# Side-chain chemistry at the interface of a minibinder and an mRNA interferase

The chosen site on the mRNA interferase from a Chloroflexota bacterium mixes two kinds of chemistry. Exposed hydrophobic side chains lie among aspartates and glutamates, so a binder has to cover nonpolar surface while accommodating negative charges that are costly to strip of water. This problem was examined through successive mutants of a 72-residue helical minibinder. All structures and binding changes came from a prediction model and its scoring of the interface, and none from the laboratory.

Target sequence: MKRGEIYFANLDPTQGSEQRGVRPVLVVQRNEISEFTRTVVVVPFTASQVEKYRQLPSGVYVAKGVGGLREESVALCHQIRTVDRARLLNLIGELPTDVMDEIEAAMAFTLEIDLIDED

Starting binder sequence: DIESIRKLTPRVLDALEKSKVKNKEAQARKLERKVAKVIKKASKLDPKDRARLIAKFATYLKPHLIFFKMNQ

Backbone model:
């Protein structure tokens, strides 16, 4: 398991508008942290309401087939969460670097982190 | 290409000015400072690293532009 990989994961139980059920999730946690933790930070995908979600600054559109996704999907960076590793089922694939850059920008925006001020 | 950042920046500033976000003037100055820093850093890089930095900065601005347009 490493940053940039997509797994099917069981997200239940959940509440309200939280993404639920077995669905693709993106691992976004630094690999070095993953050596010391039983949990992992993930971003869920949805294939529902893609046109709505891709219009959000926290949404990153991912085309069908990219990263092993079988349907066009949106990564919902505002639903970033920690899950136990046991929730990760099977590996689907890995996102290319340019898509991971979009994910990083959307997460940073969502969390109000300024990525560009580094020298 | 550095010129692409110079073309993109006015669009983001225009969207910010038209938006309802707070502290627009301070946000505009911060953006202008970041653009200046990125252009300066890019001018010192070889073409491959420059293209990477420029693409990353453009990607960084995308959610901000979307947000400003949503809040008009």
């Amino acid at each position: 398991m490493k940053r940039g990989e997509i797994y099917f994961a069981n997200l239940d139980p959940t509440q309200g508008s939280e993404q639920r059920g077995v669905r693709p999730v993106l691992v976004v946690q630094r690999n070095e942290i993953s050596e010391f933790t039983r949990t992992v930070v993930v971003v869920p995908f949805t294939a529902s309401q893609v046109e709505k979600y891709r219009q959000l600054p926290s949404g990153v559109y991912v085309a069908k087939g990219v990263g092993g996704l079988r349907e066009e999907s949106v990564a919902l960076c505002h639903q970033i969460r920690t899950v136990d590793r046991a929730r990760l089922l099977n590996l689907i694939g890995e996102l290319p670097t340019d898509v991971m850059d979009e994910i990083e920008a959307a997460m940073a925006f969502t969390l109000e982190i300024d990525l560009i001020d580094e020298d | 290409d550095i010129e692409s950042i110079r073309k993109l920046t006015p669009r983001v500033l225009d969207a910010l000015e038209k938006s309802k976000v707070k502290n627009k003037e301070a946000q505009a100055r911060k953006l202008e400072r970041k653009v200046a820093k990125v252009i300066k850093k890019a001018s010192k890089l070889d073409p491959k690293d420059r293209a990477r930095l420029i693409a990353k900065f453009a990607t960084y601005l995308k959610p901000h532009l979307i947000f400003f347009k949503m809040n008009q």

In the starting model, the binder's third helix lay against a target helix bearing D101, E102, E104, A105 and F109, and also reached the target's loop residue P57. The binder's second helix met the target's C-terminal tail at D114, next to L115 and I116. Each mutant was built from, and compared with, the best design so far, termed the current lead.

## The acidic helix and the tail

The first mutant combined R52V and T59K in the binder's third helix. R52 had formed a salt bridge with target D101, and T59 had packed against D101 and E102. Predicted binding was reduced, and the model could not place the binder reliably. Removing a charge pair or crowding position 59 might each have been responsible.

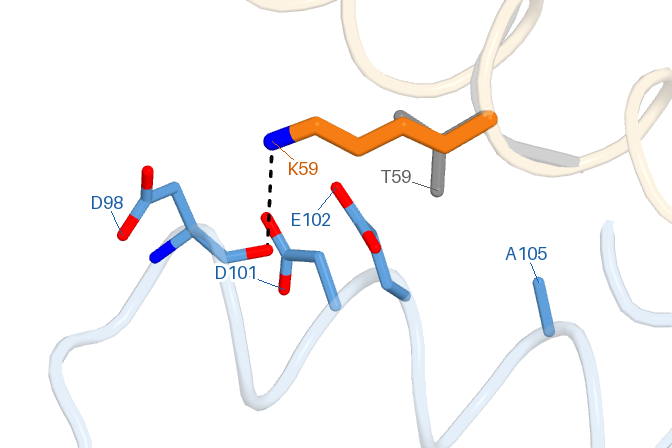
T59K beside target D98, D101, E102 and A105, with the old side chain in gray, the new one in orange and target residues in blue. The close-ups each come from a single predicted structure, whose polar contacts are dashed; the description keeps to bonds found in a majority of the models.

F57Y added a hydroxyl to a binder ring that rested on target I116. Predicted binding was essentially unchanged. Tyrosine kept the same contact, suggesting that the hydroxyl offered nothing further, and the starting design remained the current lead.

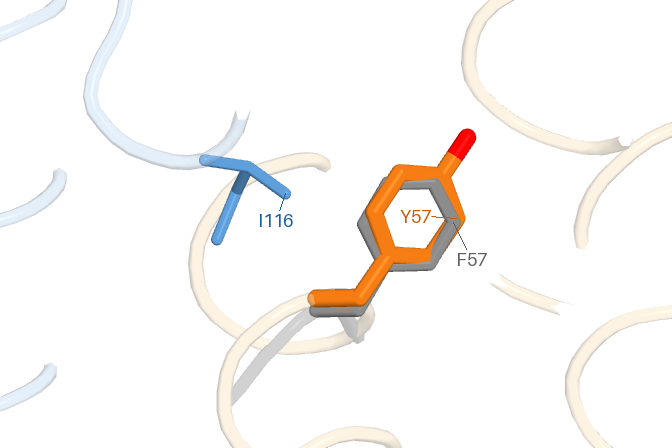
F57Y beside target I116.

K34Q, in the second helix, replaced one of two binder lysines paired with target D114. It was strongly favored by the calculation and became the current lead. Q34 only grazed the tail, but binder K37 now packed on I116 and hydrogen-bonded to the backbone of D117. Binder Y60 shifted its packing from I116 to D114, and the salt bridge from binder K62 to E102 disappeared. A shorter, neutral side chain may have let the tail settle more favorably against the binder.

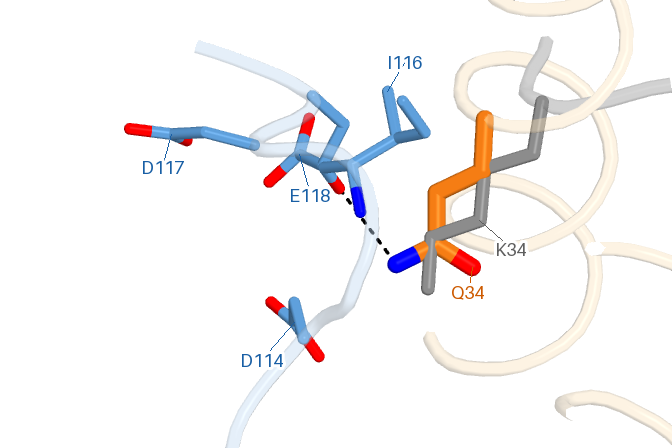
K34Q with target D114, I116, D117 and E118.

K30Q made the same exchange at the other lysine, which formed a salt bridge with target D114 and touched E118. This mutant was far inferior by the score. Q30 still hydrogen-bonded to D114, but binder Y60 lost that residue and K37 lost its packing on I116. The remaining positive charge near D114 probably helped to position the tail.

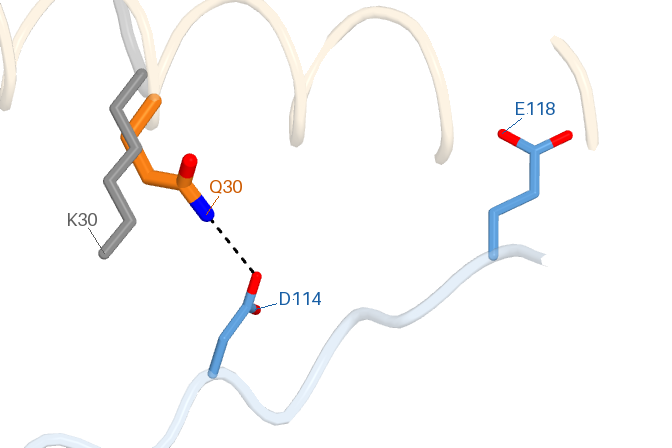
K30Q with target D114 and E118.

## The nonpolar contacts and their neighbors

K37H, Y60K and F67Y were introduced together. Binder K37 had contacted target I116 and D117, Y60 had packed on D114 and L115 while hydrogen-bonding to D114, and F67 had covered P57 and F109. The combination was computed to be highly unfavorable. H37 retained only I116, K60 lay against A105 and L115, and Y67 preserved both contacts. Placing a charge among nonpolar residues at position 60 was a plausible cause, although it was not isolated.

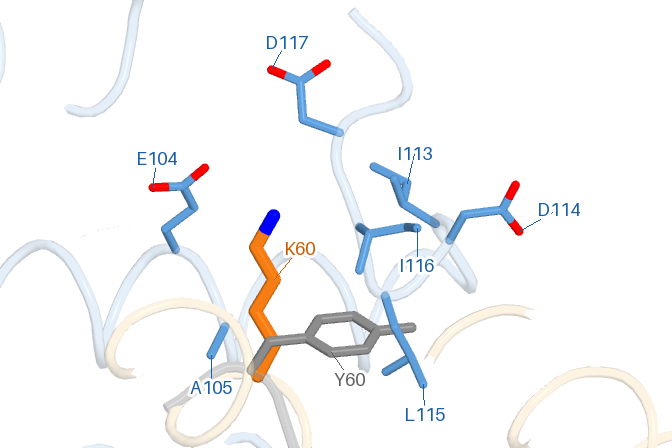
Y60K among target E104, A105 and I113 to D117.

T59S removed a methyl group from the binder residue lying against target D101 and E102. It was predicted to diminish binding greatly. Serine kept both contacts, while farther away binder Y60 released D114 and K37 traded its packing on I116 for a salt bridge with D117. The local contacts did not explain so large an effect.

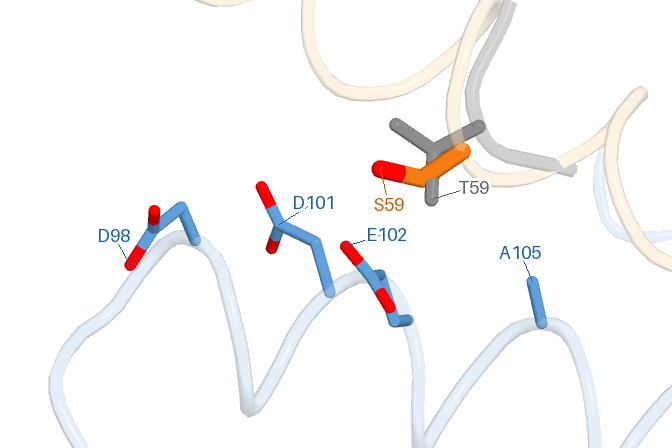
T59S near target D98, D101, E102 and A105.

The next mutant paired V38F with H64A, at binder positions that had packed on target I116 and F109, respectively. It was strongly disfavored by the calculation, and no dependable arrangement of the complex emerged. Alanine could have left F109 less covered, or phenylalanine could have crowded the tail.

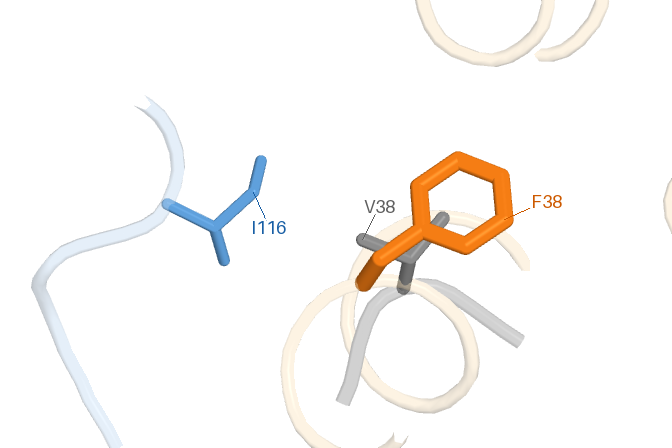
V38F beside target I116.

K30Y and K37S replaced two binder lysines, the first paired with target D114 and the second lying along I116 and D117. Predicted binding was sharply reduced. Y30 packed on D114 and hydrogen-bonded to it, S37 scarcely reached the tail, and binder Y60 again lost D114. As with K30Q, a neutral hydrogen-bond donor seemed a poor substitute for lysine, though the shortening at position 37 may also have contributed.

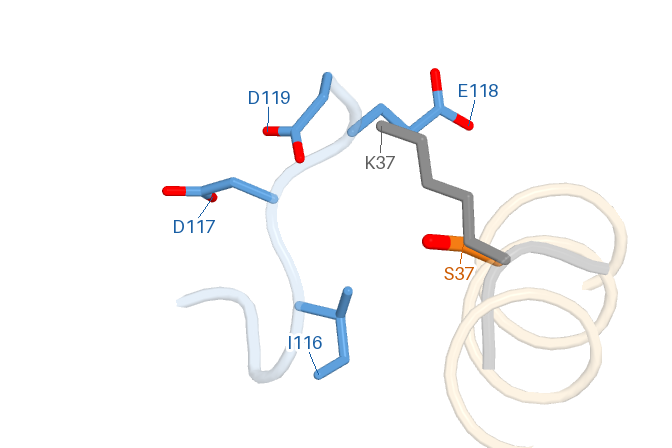
K37S alongside target I116, D117, E118 and D119.

F67Y was then tested alone, on the binder ring covering target P57 and F109. Predicted binding was about the same, and the current lead was retained. Y67 kept both contacts, which pointed to K37H or Y60K as the source of the earlier triple mutant's loss. Binder Y60 gave up its hydrogen bond to D114 while Q34 gained one, so that particular Y60 bond appeared dispensable.

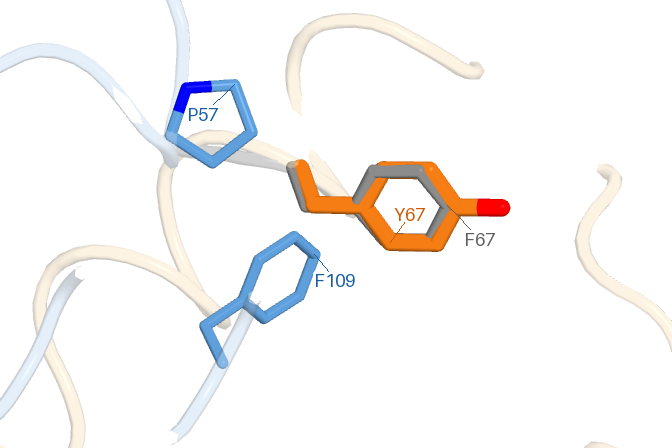
F67Y against target P57 and F109.

## The cleft between the binder helices

K30P, V38L and T59Q altered the binder's salt bridge to target D114, its packing on I116 and its contact with D101 and E102, respectively. The mutant was inferior by the score. P30 made no stable contact, L38 stayed on I116, and Q59 touched D101 but no longer E102. Proline both removed the charge and tends to distort helices, making it a reasonable suspect among the three mutations.

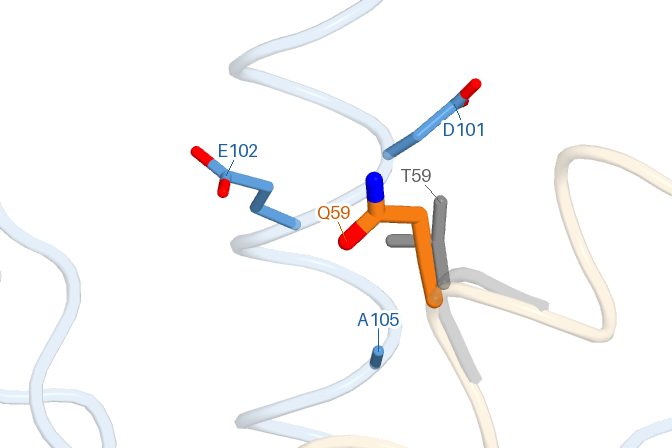
T59Q with target D101, E102 and A105.

V38F was next combined with K56R. Binder V38 had packed on target I116, and K56 had formed a salt bridge with E104. The pair was predicted to boost binding and became the current lead. R56 kept the salt bridge and also touched L115, whereas F38 only brushed I116. Binder Q34 gained a hydrogen bond to the L115 backbone and K30 a salt bridge with E112, while the hydrogen bonds from K37 to D117 and Y60 to D114 were lost. A reseated tail may explain the gain, but neither mutation could be credited alone. Since F38 was tolerated here, H64A became the likelier cause of the loss when those two were paired.

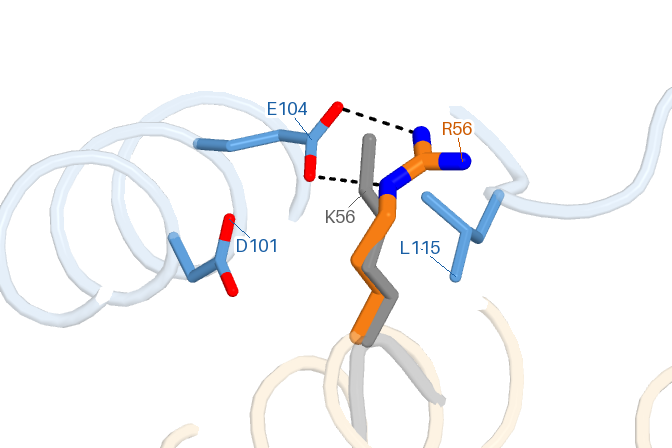
K56R with target D101, E104 and L115.

F57E and Y60F changed two aromatic residues of the binder. F57 had packed on target L115 and I116, and Y60 on A108, D114 and L115. The result was computed to be very unfavorable, with no trustworthy docking geometry. A carboxylate facing hydrophobic residues in an acidic tail was the more obvious liability, although the missing tyrosine hydroxyl could also have mattered.

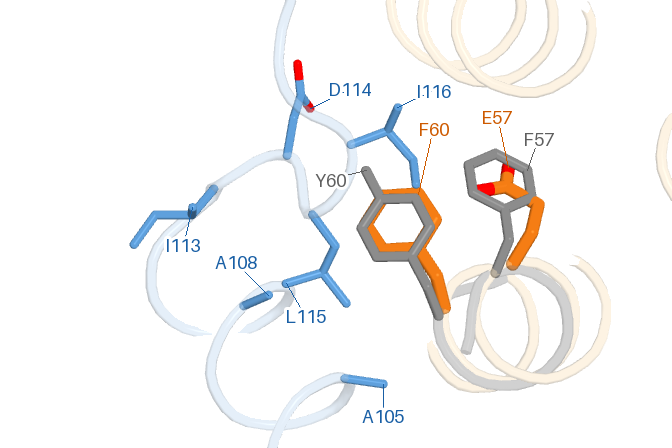
Y60F and F57E near target A105, A108 and I113 to I116.

## The proline loop and the tail backbone

K37L, P63R and I66T formed the next mutant. Binder K37 had touched target I116, P63 had packed on P57, A105 and F109, and I66 had rested on P57. Predicted binding was effectively unchanged, so the mutations were not carried forward. L37 touched I116 and E118, and T66 remained on P57. R63 packed on P57, A106 and F109, hydrogen-bonded to the backbone of target P57 and G59, and formed a salt bridge with E102. Any benefit from these additions may have been offset by the other mutations or by the cost of desolvating arginine.

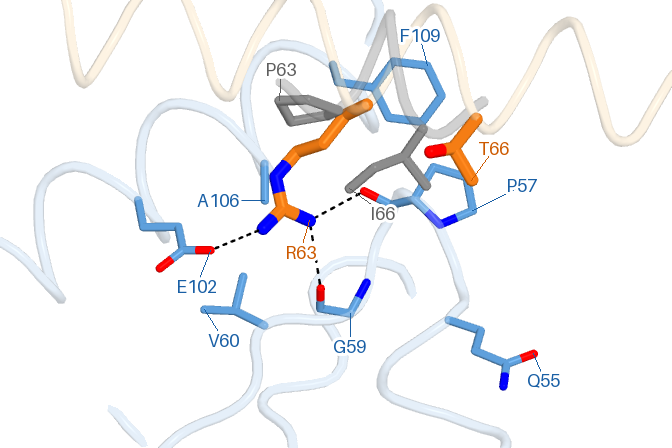
P63R and I66T with target Q55, P57, G59, V60, E102, A106 and F109.

Q34E was combined with T59W. Binder Q34 had by now packed on target D114 and I116 and hydrogen-bonded to the backbone of L115 and I116, while T59 lay against D101 and E102. The calculation strongly disfavored the mutant and left its placement uncertain. Glutamate lacks the amide's hydrogen-bond donor and would be repelled by D114, and tryptophan may have been too bulky for position 59.

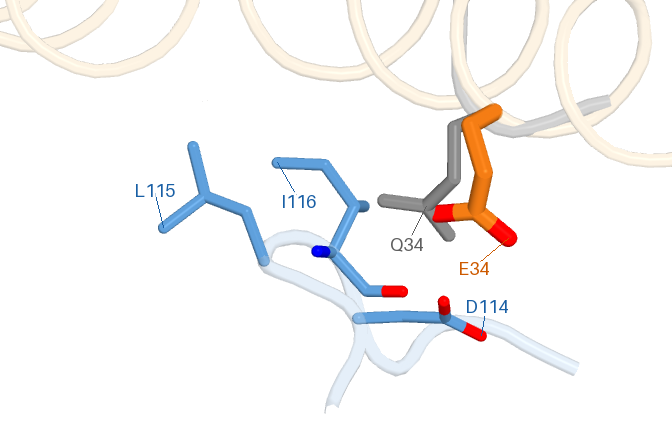
Q34E beside target D114, L115 and I116.

K37M and L53V changed a binder lysine that packed on target I116 and a leucine that only skimmed it. The mutant was markedly inferior by the score. M37 spread over I116, D117 and E118, but V53 had no lasting contact. Binder Q34 exchanged its hydrogen bond to the L115 backbone for one to D114, and K30 lost its salt bridge with E112. Losing a charge near the acidic tail could have been costly, as could valine's smaller size and weaker helix propensity.

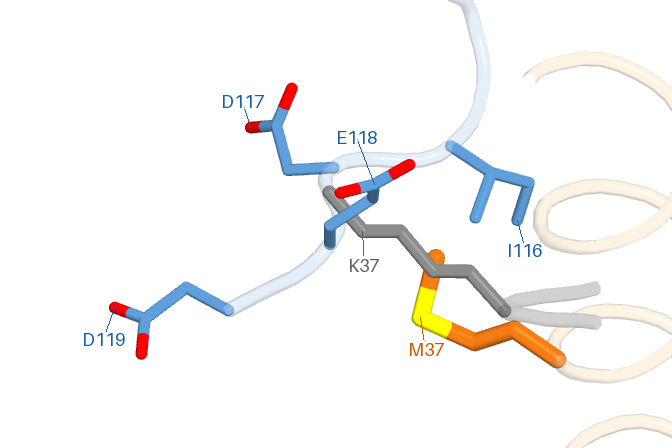
K37M along target I116, D117, E118 and D119.

The reversion R56K was combined with T59S and P63R. Binder R56 had contacted target E104 and L115, T59 had packed on D101 and E102, and P63 had rested on P57, A105 and F109. Predicted binding was improved, and this mutant became the current lead. K56 kept both partners and added D101, S59 hydrogen-bonded to E102, and R63 again linked the target's loop backbone to E102. Binder K41 and K44 reached E118, while K30 lost its salt bridges. T59S alone had been strongly disfavored in an earlier lead, so its effect appeared to depend on context. Serine may have made room for arginine at E102, but no mutant isolated that pairing.

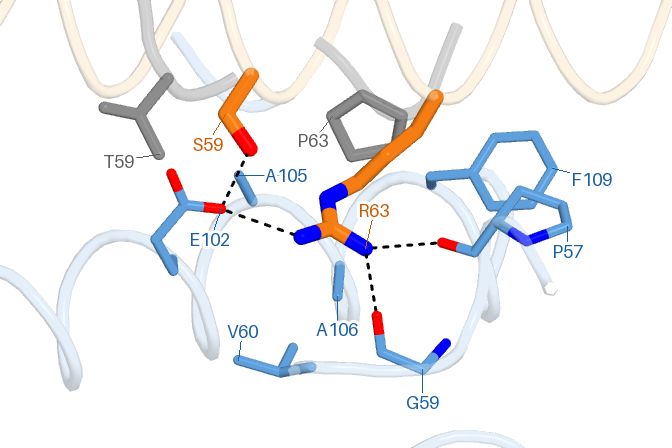
P63R and T59S with target P57, G59, V60, E102, A105, A106 and F109.

## The resulting interface

This last mutant was the best overall. It differed from the start by K34Q, V38F, T59S and P63R, was computed to be far superior, and had a confidently predicted interface.

Final binder sequence: DIESIRKLTPRVLDALEKSKVKNKEAQARKLERQVAKFIKKASKLDPKDRARLIAKFASYLKRHLIFFKMNQ

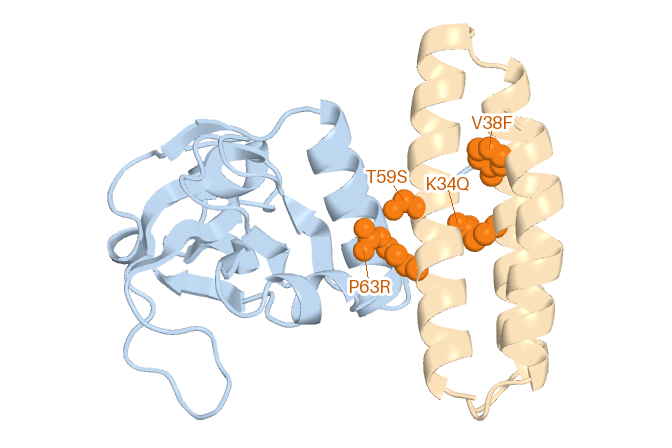
The final complex, with the target in pale blue, the binder in pale orange and side chains that differ from the start as orange spheres.

The predictions favored covering two nonpolar patches. Target P57 and F109 were covered by binder R63, H64, I66, F67 and M70, and target L115 and I116 chiefly by binder F38, F57 and Y60. Phenylalanine and tyrosine served about equally at binder positions 57 and 67.

Around these patches, the calculations favored positive charge, with binder R52 facing target D101, K56 facing E104, and lysines at 30 and 37 along the tail. Position 34 was the exception, where neutral glutamine gave the only large gain from a single mutation and eventually bonded to the tail's backbone. Position 59 appeared to suit a small hydroxyl side chain, with serine favored only in the mutant that also placed arginine at 63.

The predictions argued most directly against removing the lysine at binder position 30. On the weaker evidence of combined mutations, they also discouraged acids at 34 or 57, lysine at 60, large residues at 59, and smaller side chains at 52, 53 or 64.